A minibinder against a Paenibacillus polymyxa NUDIX domain-containing protein

The starting design, a 76-residue minibinder, lays its first two helices against a helix and neighbouring loops and strands of the target, a NUDIX domain-containing protein from Paenibacillus polymyxa. All structures and binding outcomes here are computed, not measured.

Target sequence: MSFFTEEEMYLEPNAALIFAYYDAQLIFTHHRRRGWELPGGKREFGESILQTAIRELYEETGGEAERIEPIAQYVGYENDKVNFVKTVFIAMVAKIGKPINNNETDYIKLVYDPPTANEILENDEFSILLKDRVYELALNLCKDHRYSQIKKSERRGPYSAFKNK

Starting design: MTYREFRNLVFNIVDRRKLENRYAFISFLLKFFSDRKDKDSPVTEEDVREFLRAAAERFGNEDLVAEIFESFLRSQ

The two are predicted to dock like this:
């Protein structure tokens, strides 16, 4: 496993993982078979990795990003070969709409105080995909990032005034 | 043109323009076509006109809307 924070070290990504925050709360999505995890998915033909992140966030959570930027990249290996290259994003979500229905995910939850990596390891409700060092490393970066700290009461734009549709 | 191809066309134009509200525009497109379960489903000129009319009403950016439509026509 390789984890990079400097963009000059980044490889060509084929997947995205999104730490998305709404009202300073981390958005989790529930996979029907794997349990609670973070939004993410594979890049589709013709997409940039940023486009992948925005699309997967919306499809799985209904989250509409207001701001989004990469914070790290994670490289996974299988049999000494690169298996995937995942860009990790932090997003500030302006609005949560209706996610696109699918057979894989069913619920979301918002967490003000995200579990530690150890709490995830000891809780079977969390996906095996969160039971690695990526969650811990990326969460530490997110804690110091402005996007994880902005509450709705601190936002003054017209988007903060909209009610649920 | 397929929904995937039209979506990518719009995403790339919006990204190139670096608009302040580009993420909102991208999300609007995803919401507008949320009933397309198969990304290889066709998007007709009528679909595109309906989307762009709605986008112009919501965002008011006629130059962006015109560029998207012209790019769609060139792609036919």

Binder helix 1 meets the target's Glu44–Glu47 loop and Gln51, while helix 2 covers target Ile54, Arg55 and Tyr58. Each mutant is built on and compared with the working design, the best so far. All changes are in the binder.

(1) In p.Phe11Ser/p.Leu30Asp, the original Phe11 rests on target Gln51, and Leu30 on target Ile54, Arg55 and Tyr58. Where these changes are made, predicted affinity falls steeply. No reliable pose emerges. Both remove nonpolar surface, and either could be responsible.

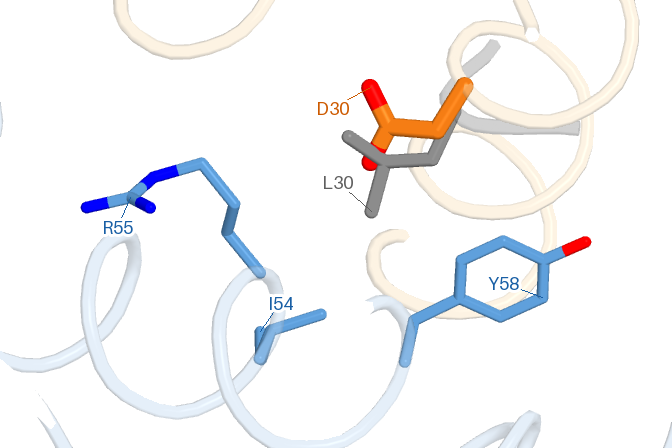
The p.Leu30Asp change, overlaid on the earlier pose near target Ile54, Arg55 and Tyr58, with the old side chain gray, the new orange and target residues blue. The close-ups each come from a single predicted structure, whose polar contacts are dashed; the text counts only contacts that most of the models share.

(2) The change p.Arg4Glu replaces an arginine salt-bridged to target Glu44. Upon this change, the complex is predicted to form far less readily. Its geometry is uncertain, but charge reversal probably turns attraction into repulsion.

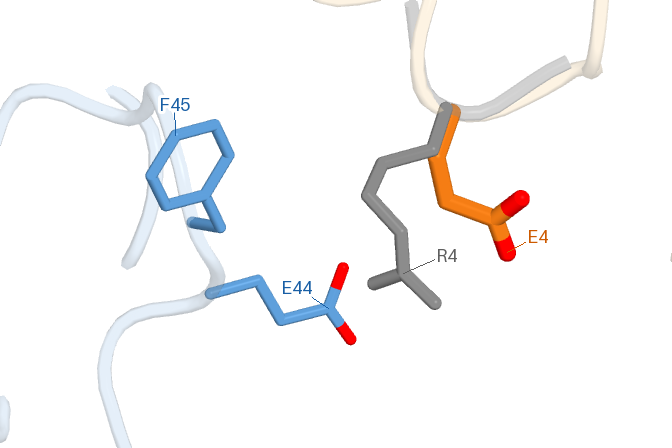
The p.Arg4Glu change beside target Glu44 and Phe45.

(3) In p.Leu30Arg, the leucine lying on target Ile54, Arg55 and Tyr58 is replaced alone. Versus the working design, the mutant is expected to bind much worse. It has no dependable placement. A charge probably suits this largely nonpolar patch poorly, especially a positive one beside target Arg55.

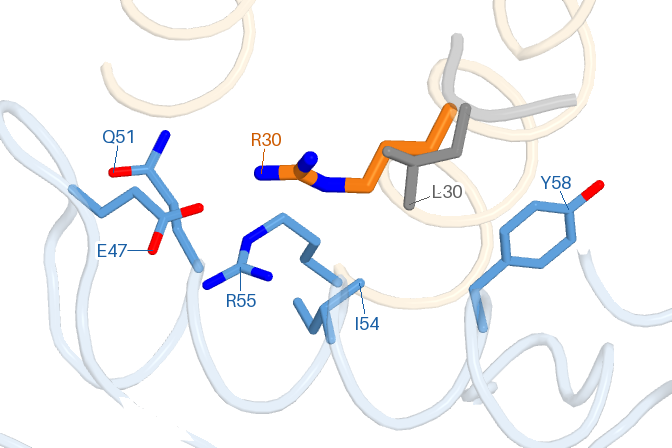
The p.Leu30Arg change near target Ile54, Arg55 and Tyr58.

(4) The pair p.Arg7His/p.Phe11Ser alters Arg7, which bridges target Glu44 and Glu47 close to target Arg55, and Phe11, which touches target Gln51. It is predicted to reduce affinity sharply. No clear pose results. Shorter, mostly neutral histidine likely loses the salt bridges, though the serine could equally be at fault.

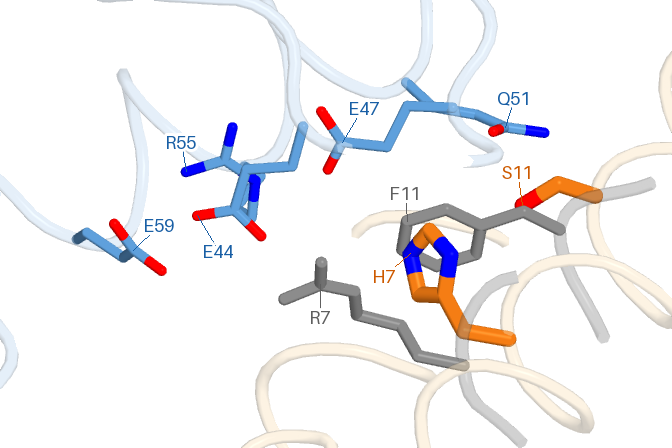
The p.Arg7His/p.Phe11Ser changes near target Glu44, Glu47 and Gln51.

(5) The change p.Asn12Glu replaces a hydrogen-bond partner of target Gln51. With it, the modelled binder grips the target about the same. Glu12 only grazes that glutamine, and binder Lys39 stops packing against target Glu44. The hydrogen bond appears dispensable, but the change is not kept.

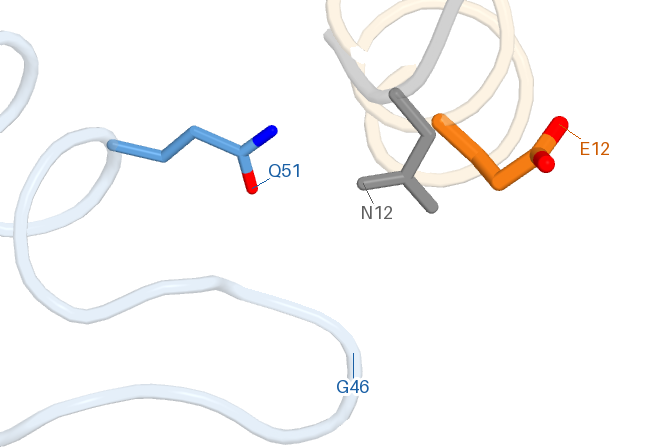
The p.Asn12Glu change near target Gly46 and Gln51.

(6) Mutant p.Asn12Glu/p.Lys31Tyr again alters the partner of target Gln51 and also replaces Lys31, which lies near the like-charged target Lys95. The predicted outcome is a large decline. No pose is trustworthy. Since Glu12 alone is tolerated, Tyr31 is implicated, at least in this pairing. Its ring may fit poorly despite removing a repulsion.

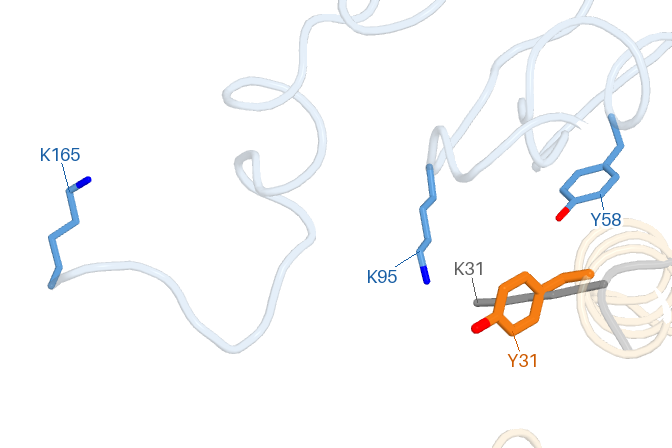
The p.Lys31Tyr change near target Tyr58 and Lys95.

(7) In p.Asn8Tyr/p.Tyr23Met, the original Asn8 hydrogen-bonds to the target's Phe45 backbone and touches its Gly46, while Tyr23 covers target Ile54, Arg67 and Ile68. Here, predicted affinity drops heavily. The binder finds no settled position. Crowding of the loop or loss of the broad ring at 23 could explain this.

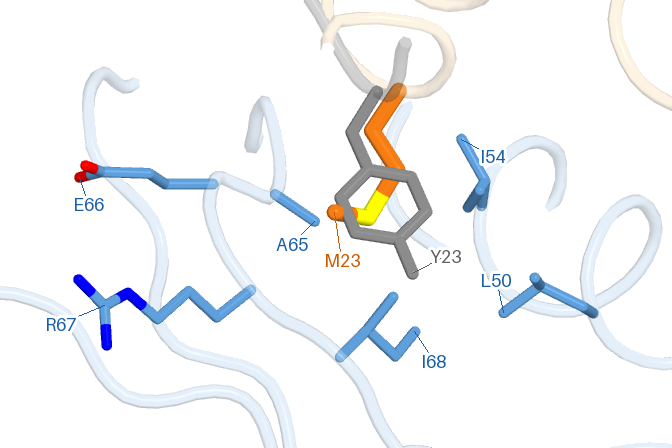
The p.Tyr23Met change near target Ile54, Arg67 and Ile68.

(8) The change p.Ser27Lys lengthens a residue lying against target Glu64. The modelled complex then forms much less readily. No credible pose is obtained. Although lysine complements the glutamate's charge, the space may admit only a small side chain.

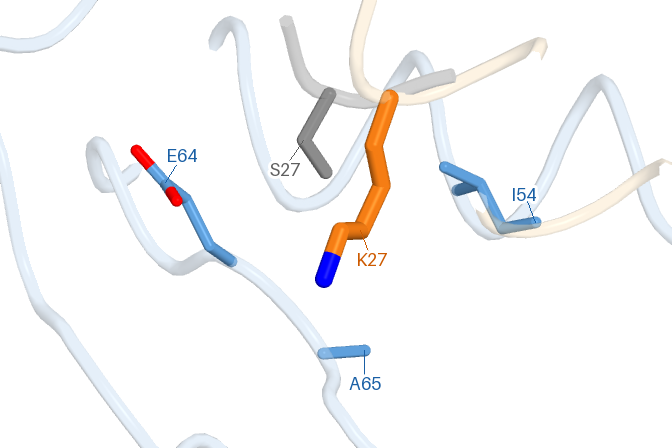
The p.Ser27Lys change near target Ile54, Glu64 and Ala65.

(9) The pair p.Arg4Tyr/p.Tyr23Arg replaces the salt-bridge partner of target Glu44 and the ring on target Ile54, Arg67 and Ile68. Versus the working design, it is expected to bind far worse. Its placement is unresolved. Losing the bridge and putting charge against isoleucines are both plausible causes.

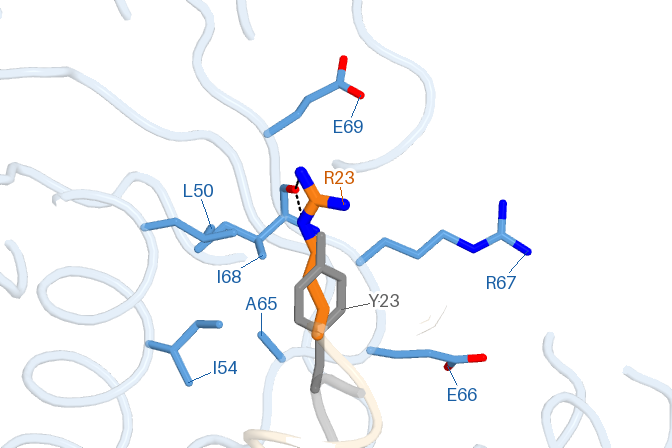
The p.Tyr23Arg change near target Ile54, Arg67 and Ile68.

(10) The change p.Asp15Tyr replaces an aspartate hydrogen-bonded to target Gln51. It is predicted to enhance affinity greatly. Tyr15 settles on target Leu50, which binder Phe11 now also reaches. Binder Asn8 gains a hydrogen bond to target Gln51 and Tyr23 touches target Glu66, while Asn8 and Lys39 lose their packing on target Gly46 and Glu44, respectively. Covering the leucine probably outweighs the aspartate's polar contact. This mutant becomes the working design.

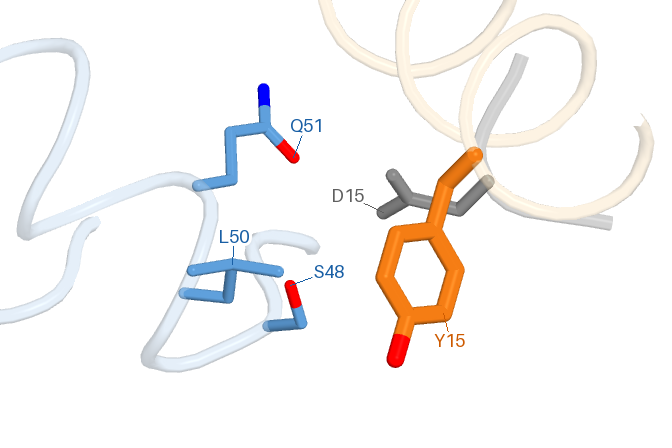
The p.Asp15Tyr change near target Ser48, Leu50 and Gln51.

(11) In p.Phe11Gln/p.Glu20Gln, the original Phe11 lies on target Leu50 and Gln51, whereas loop residue Glu20 has no persistent target contact. With these changes, the modelled binder grips far worse. No firm pose remains. Loss of the ring is the likelier cause, although it is not tested alone.

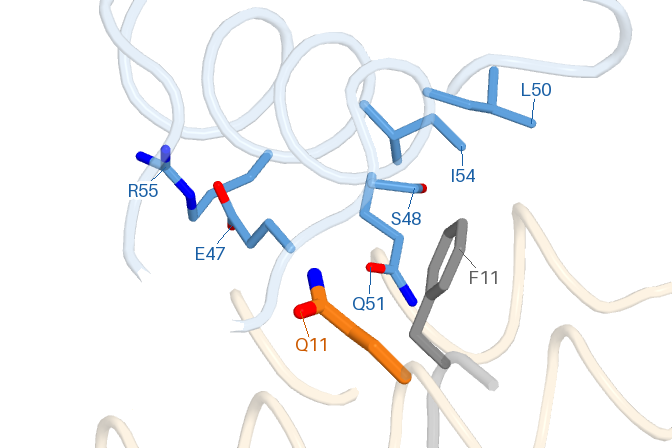
The p.Phe11Gln change near target Leu50, Gln51 and Ile54.

(12) Mutant p.Asn8Tyr/p.Lys31Met replaces Asn8, hydrogen-bonded to the target's Phe45 backbone and Gln51, and Lys31, now resting on target Tyr58 near Lys95. The computed outcome is a severe decline in binding. The pose is uncertain. Tyrosine probably cannot reproduce the compact amide's bonds, but methionine may contribute too.

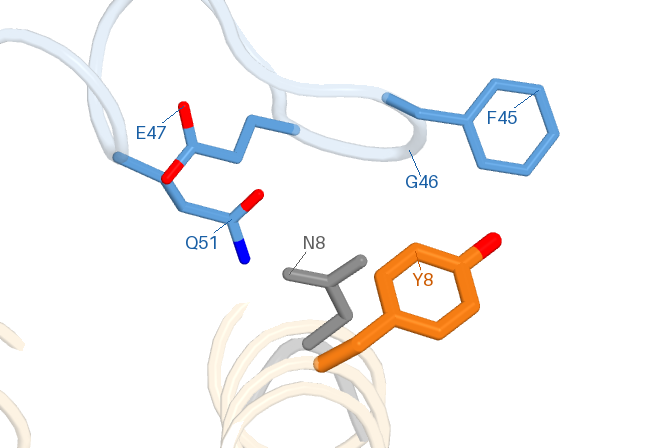
The p.Asn8Tyr change near target Phe45, Gly46 and Gln51.

(13) The pair p.Asn8Ala/p.Leu30Glu removes the same hydrogen-bonding amide and the leucine on target Arg55 and Tyr58. Where it is introduced, predicted affinity plunges. No convincing arrangement is found. Alanine's side chain cannot hydrogen-bond, and glutamate again puts charge at position 30, so either may be the cause.

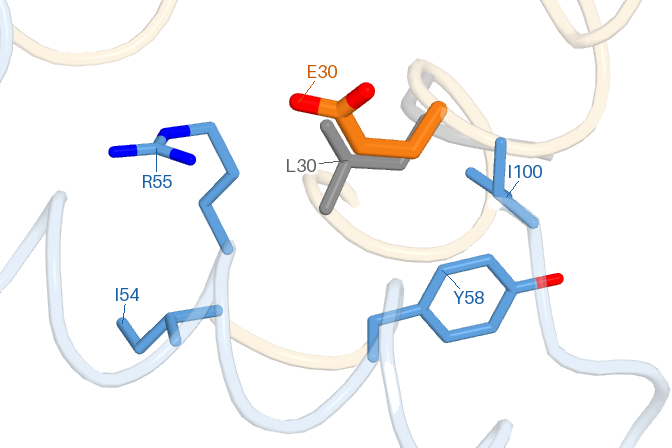
The p.Leu30Glu change, overlaid on the earlier pose near target Ile54, Arg55 and Tyr58.

(14) The change p.Ala24Phe enlarges a residue that only brushes target Ala65. Upon this change, the complex is predicted to form far more readily. Phe24 contacts target Ala65, Glu66, Ala94, Tyr159 and Phe162. Binder Glu20 reaches target Pro158, and binder Asn21 and Phe59 reach target Phe162, while Tyr23 leaves target Glu66. The ring probably fills vacant space against the target's strands. The change is carried forward.

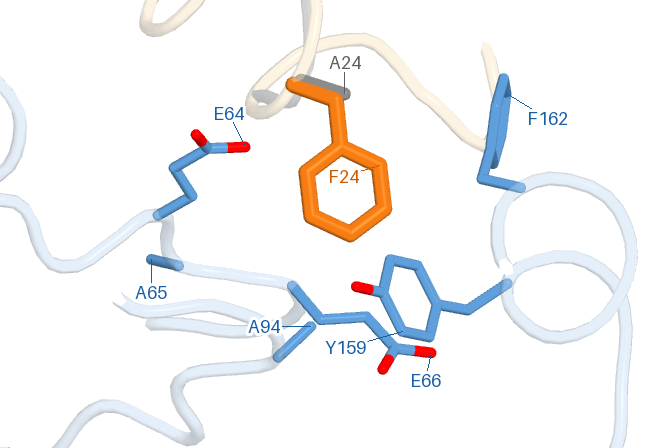
The p.Ala24Phe change near target Ala65, Glu66, Ala94, Tyr159 and Phe162.

(15) The pair p.Phe24Leu/p.Ile26Phe replaces that ring, which spans the target's strands and C-terminal segment, and Ile26, which touches target Ile54. Versus the working design, it is expected to bind better. Leu24 lies on target Glu64 and Glu66, Phe26 covers target Gln51 and Ile54, and binder Phe11 also reaches Ile54. Binder Glu20, Asn21 and Tyr23 lose target Pro158, Phe162 and Arg67, respectively. Fuller packing on the target helix may outweigh these losses, but neither change can be credited alone. Both are kept.

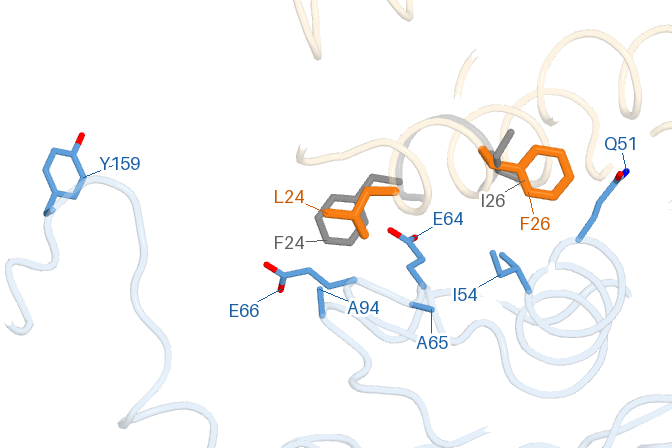
The p.Phe24Leu/p.Ile26Phe changes near target Gln51, Ile54, Glu64 and Glu66.

(16) The change p.Leu30Met replaces the leucine on target Arg55 and Tyr58. It is predicted to preserve affinity. Met30 touches both and adds target Ile54, while binder Lys31 leaves target Tyr58. Unlike the charged replacements, methionine retains nonpolar character, which probably explains the tolerance. Leu30 stays.

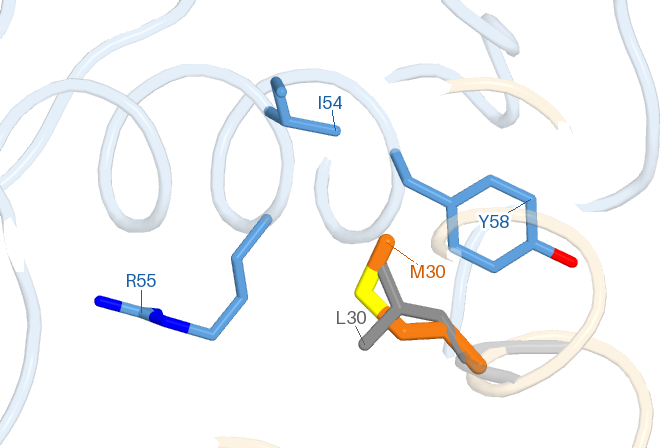
The p.Leu30Met change near target Ile54, Arg55 and Tyr58.

(17) In p.Phe11Tyr/p.Leu24Ala, the original Phe11 contacts target Leu50, Gln51 and Ile54, and Leu24 contacts target Glu64 and Glu66. With these changes, the modelled binder grips worse. Tyr11 retains only target Gln51, and Ala24 makes no lasting contact. Lost packing at either site could account for the decline, and neither change is kept.

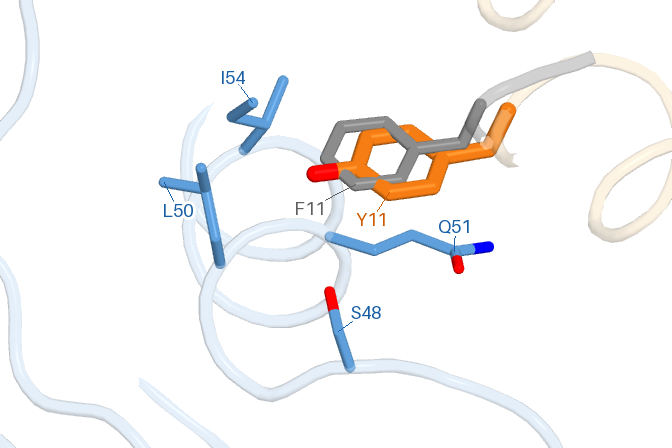
The p.Phe11Tyr change near target Leu50, Gln51 and Ile54.

The best design is mutant 15, which carries p.Asp15Tyr/p.Ala24Leu/p.Ile26Phe relative to the start. It is predicted to bind far better than the starting design, with a confidently modelled interface.

Final design: MTYREFRNLVFNIVYRRKLENRYLFFSFLLKFFSDRKDKDSPVTEEDVREFLRAAAERFGNEDLVAEIFESFLRSQ

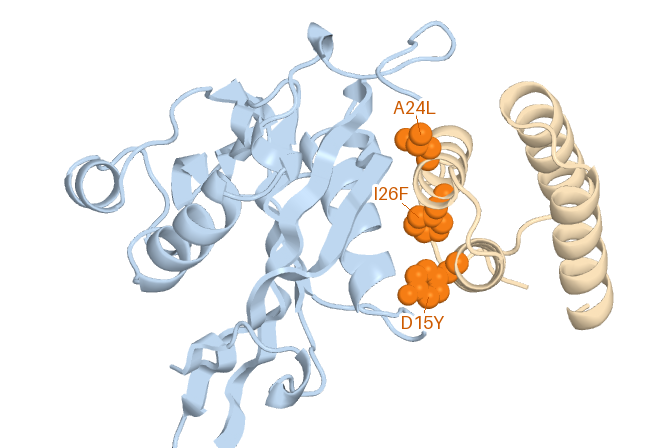
The final complex, with the target pale blue, the binder pale orange and side chains differing from the start as orange spheres.

The predictions favor a binder that covers target Leu50, Gln51 and Ile54 with aromatic rings, here Phe11, Tyr15, Tyr23 and Phe26. They favor a sizeable hydrophobic residue at binder position 24 against the target's strands, and leucine or methionine at 30 against target Arg55 and Tyr58. Around this core, binder Arg4 and Arg7 supply positive charge to the target's acidic loop, and Asn8 hydrogen-bonds to the target's Phe45 backbone and Gln51. Binder Ser27 appears best kept small and Lys31 retained, while position 12 tolerates glutamate.

The clearest things to avoid are glutamate at binder position 4, lysine at 27 and arginine at 30. Acidic residues at 30, more polar residues at 11 and replacements at 7, 8 or 23 also accompany predicted losses, but only in combined mutants, so their individual costs remain uncertain.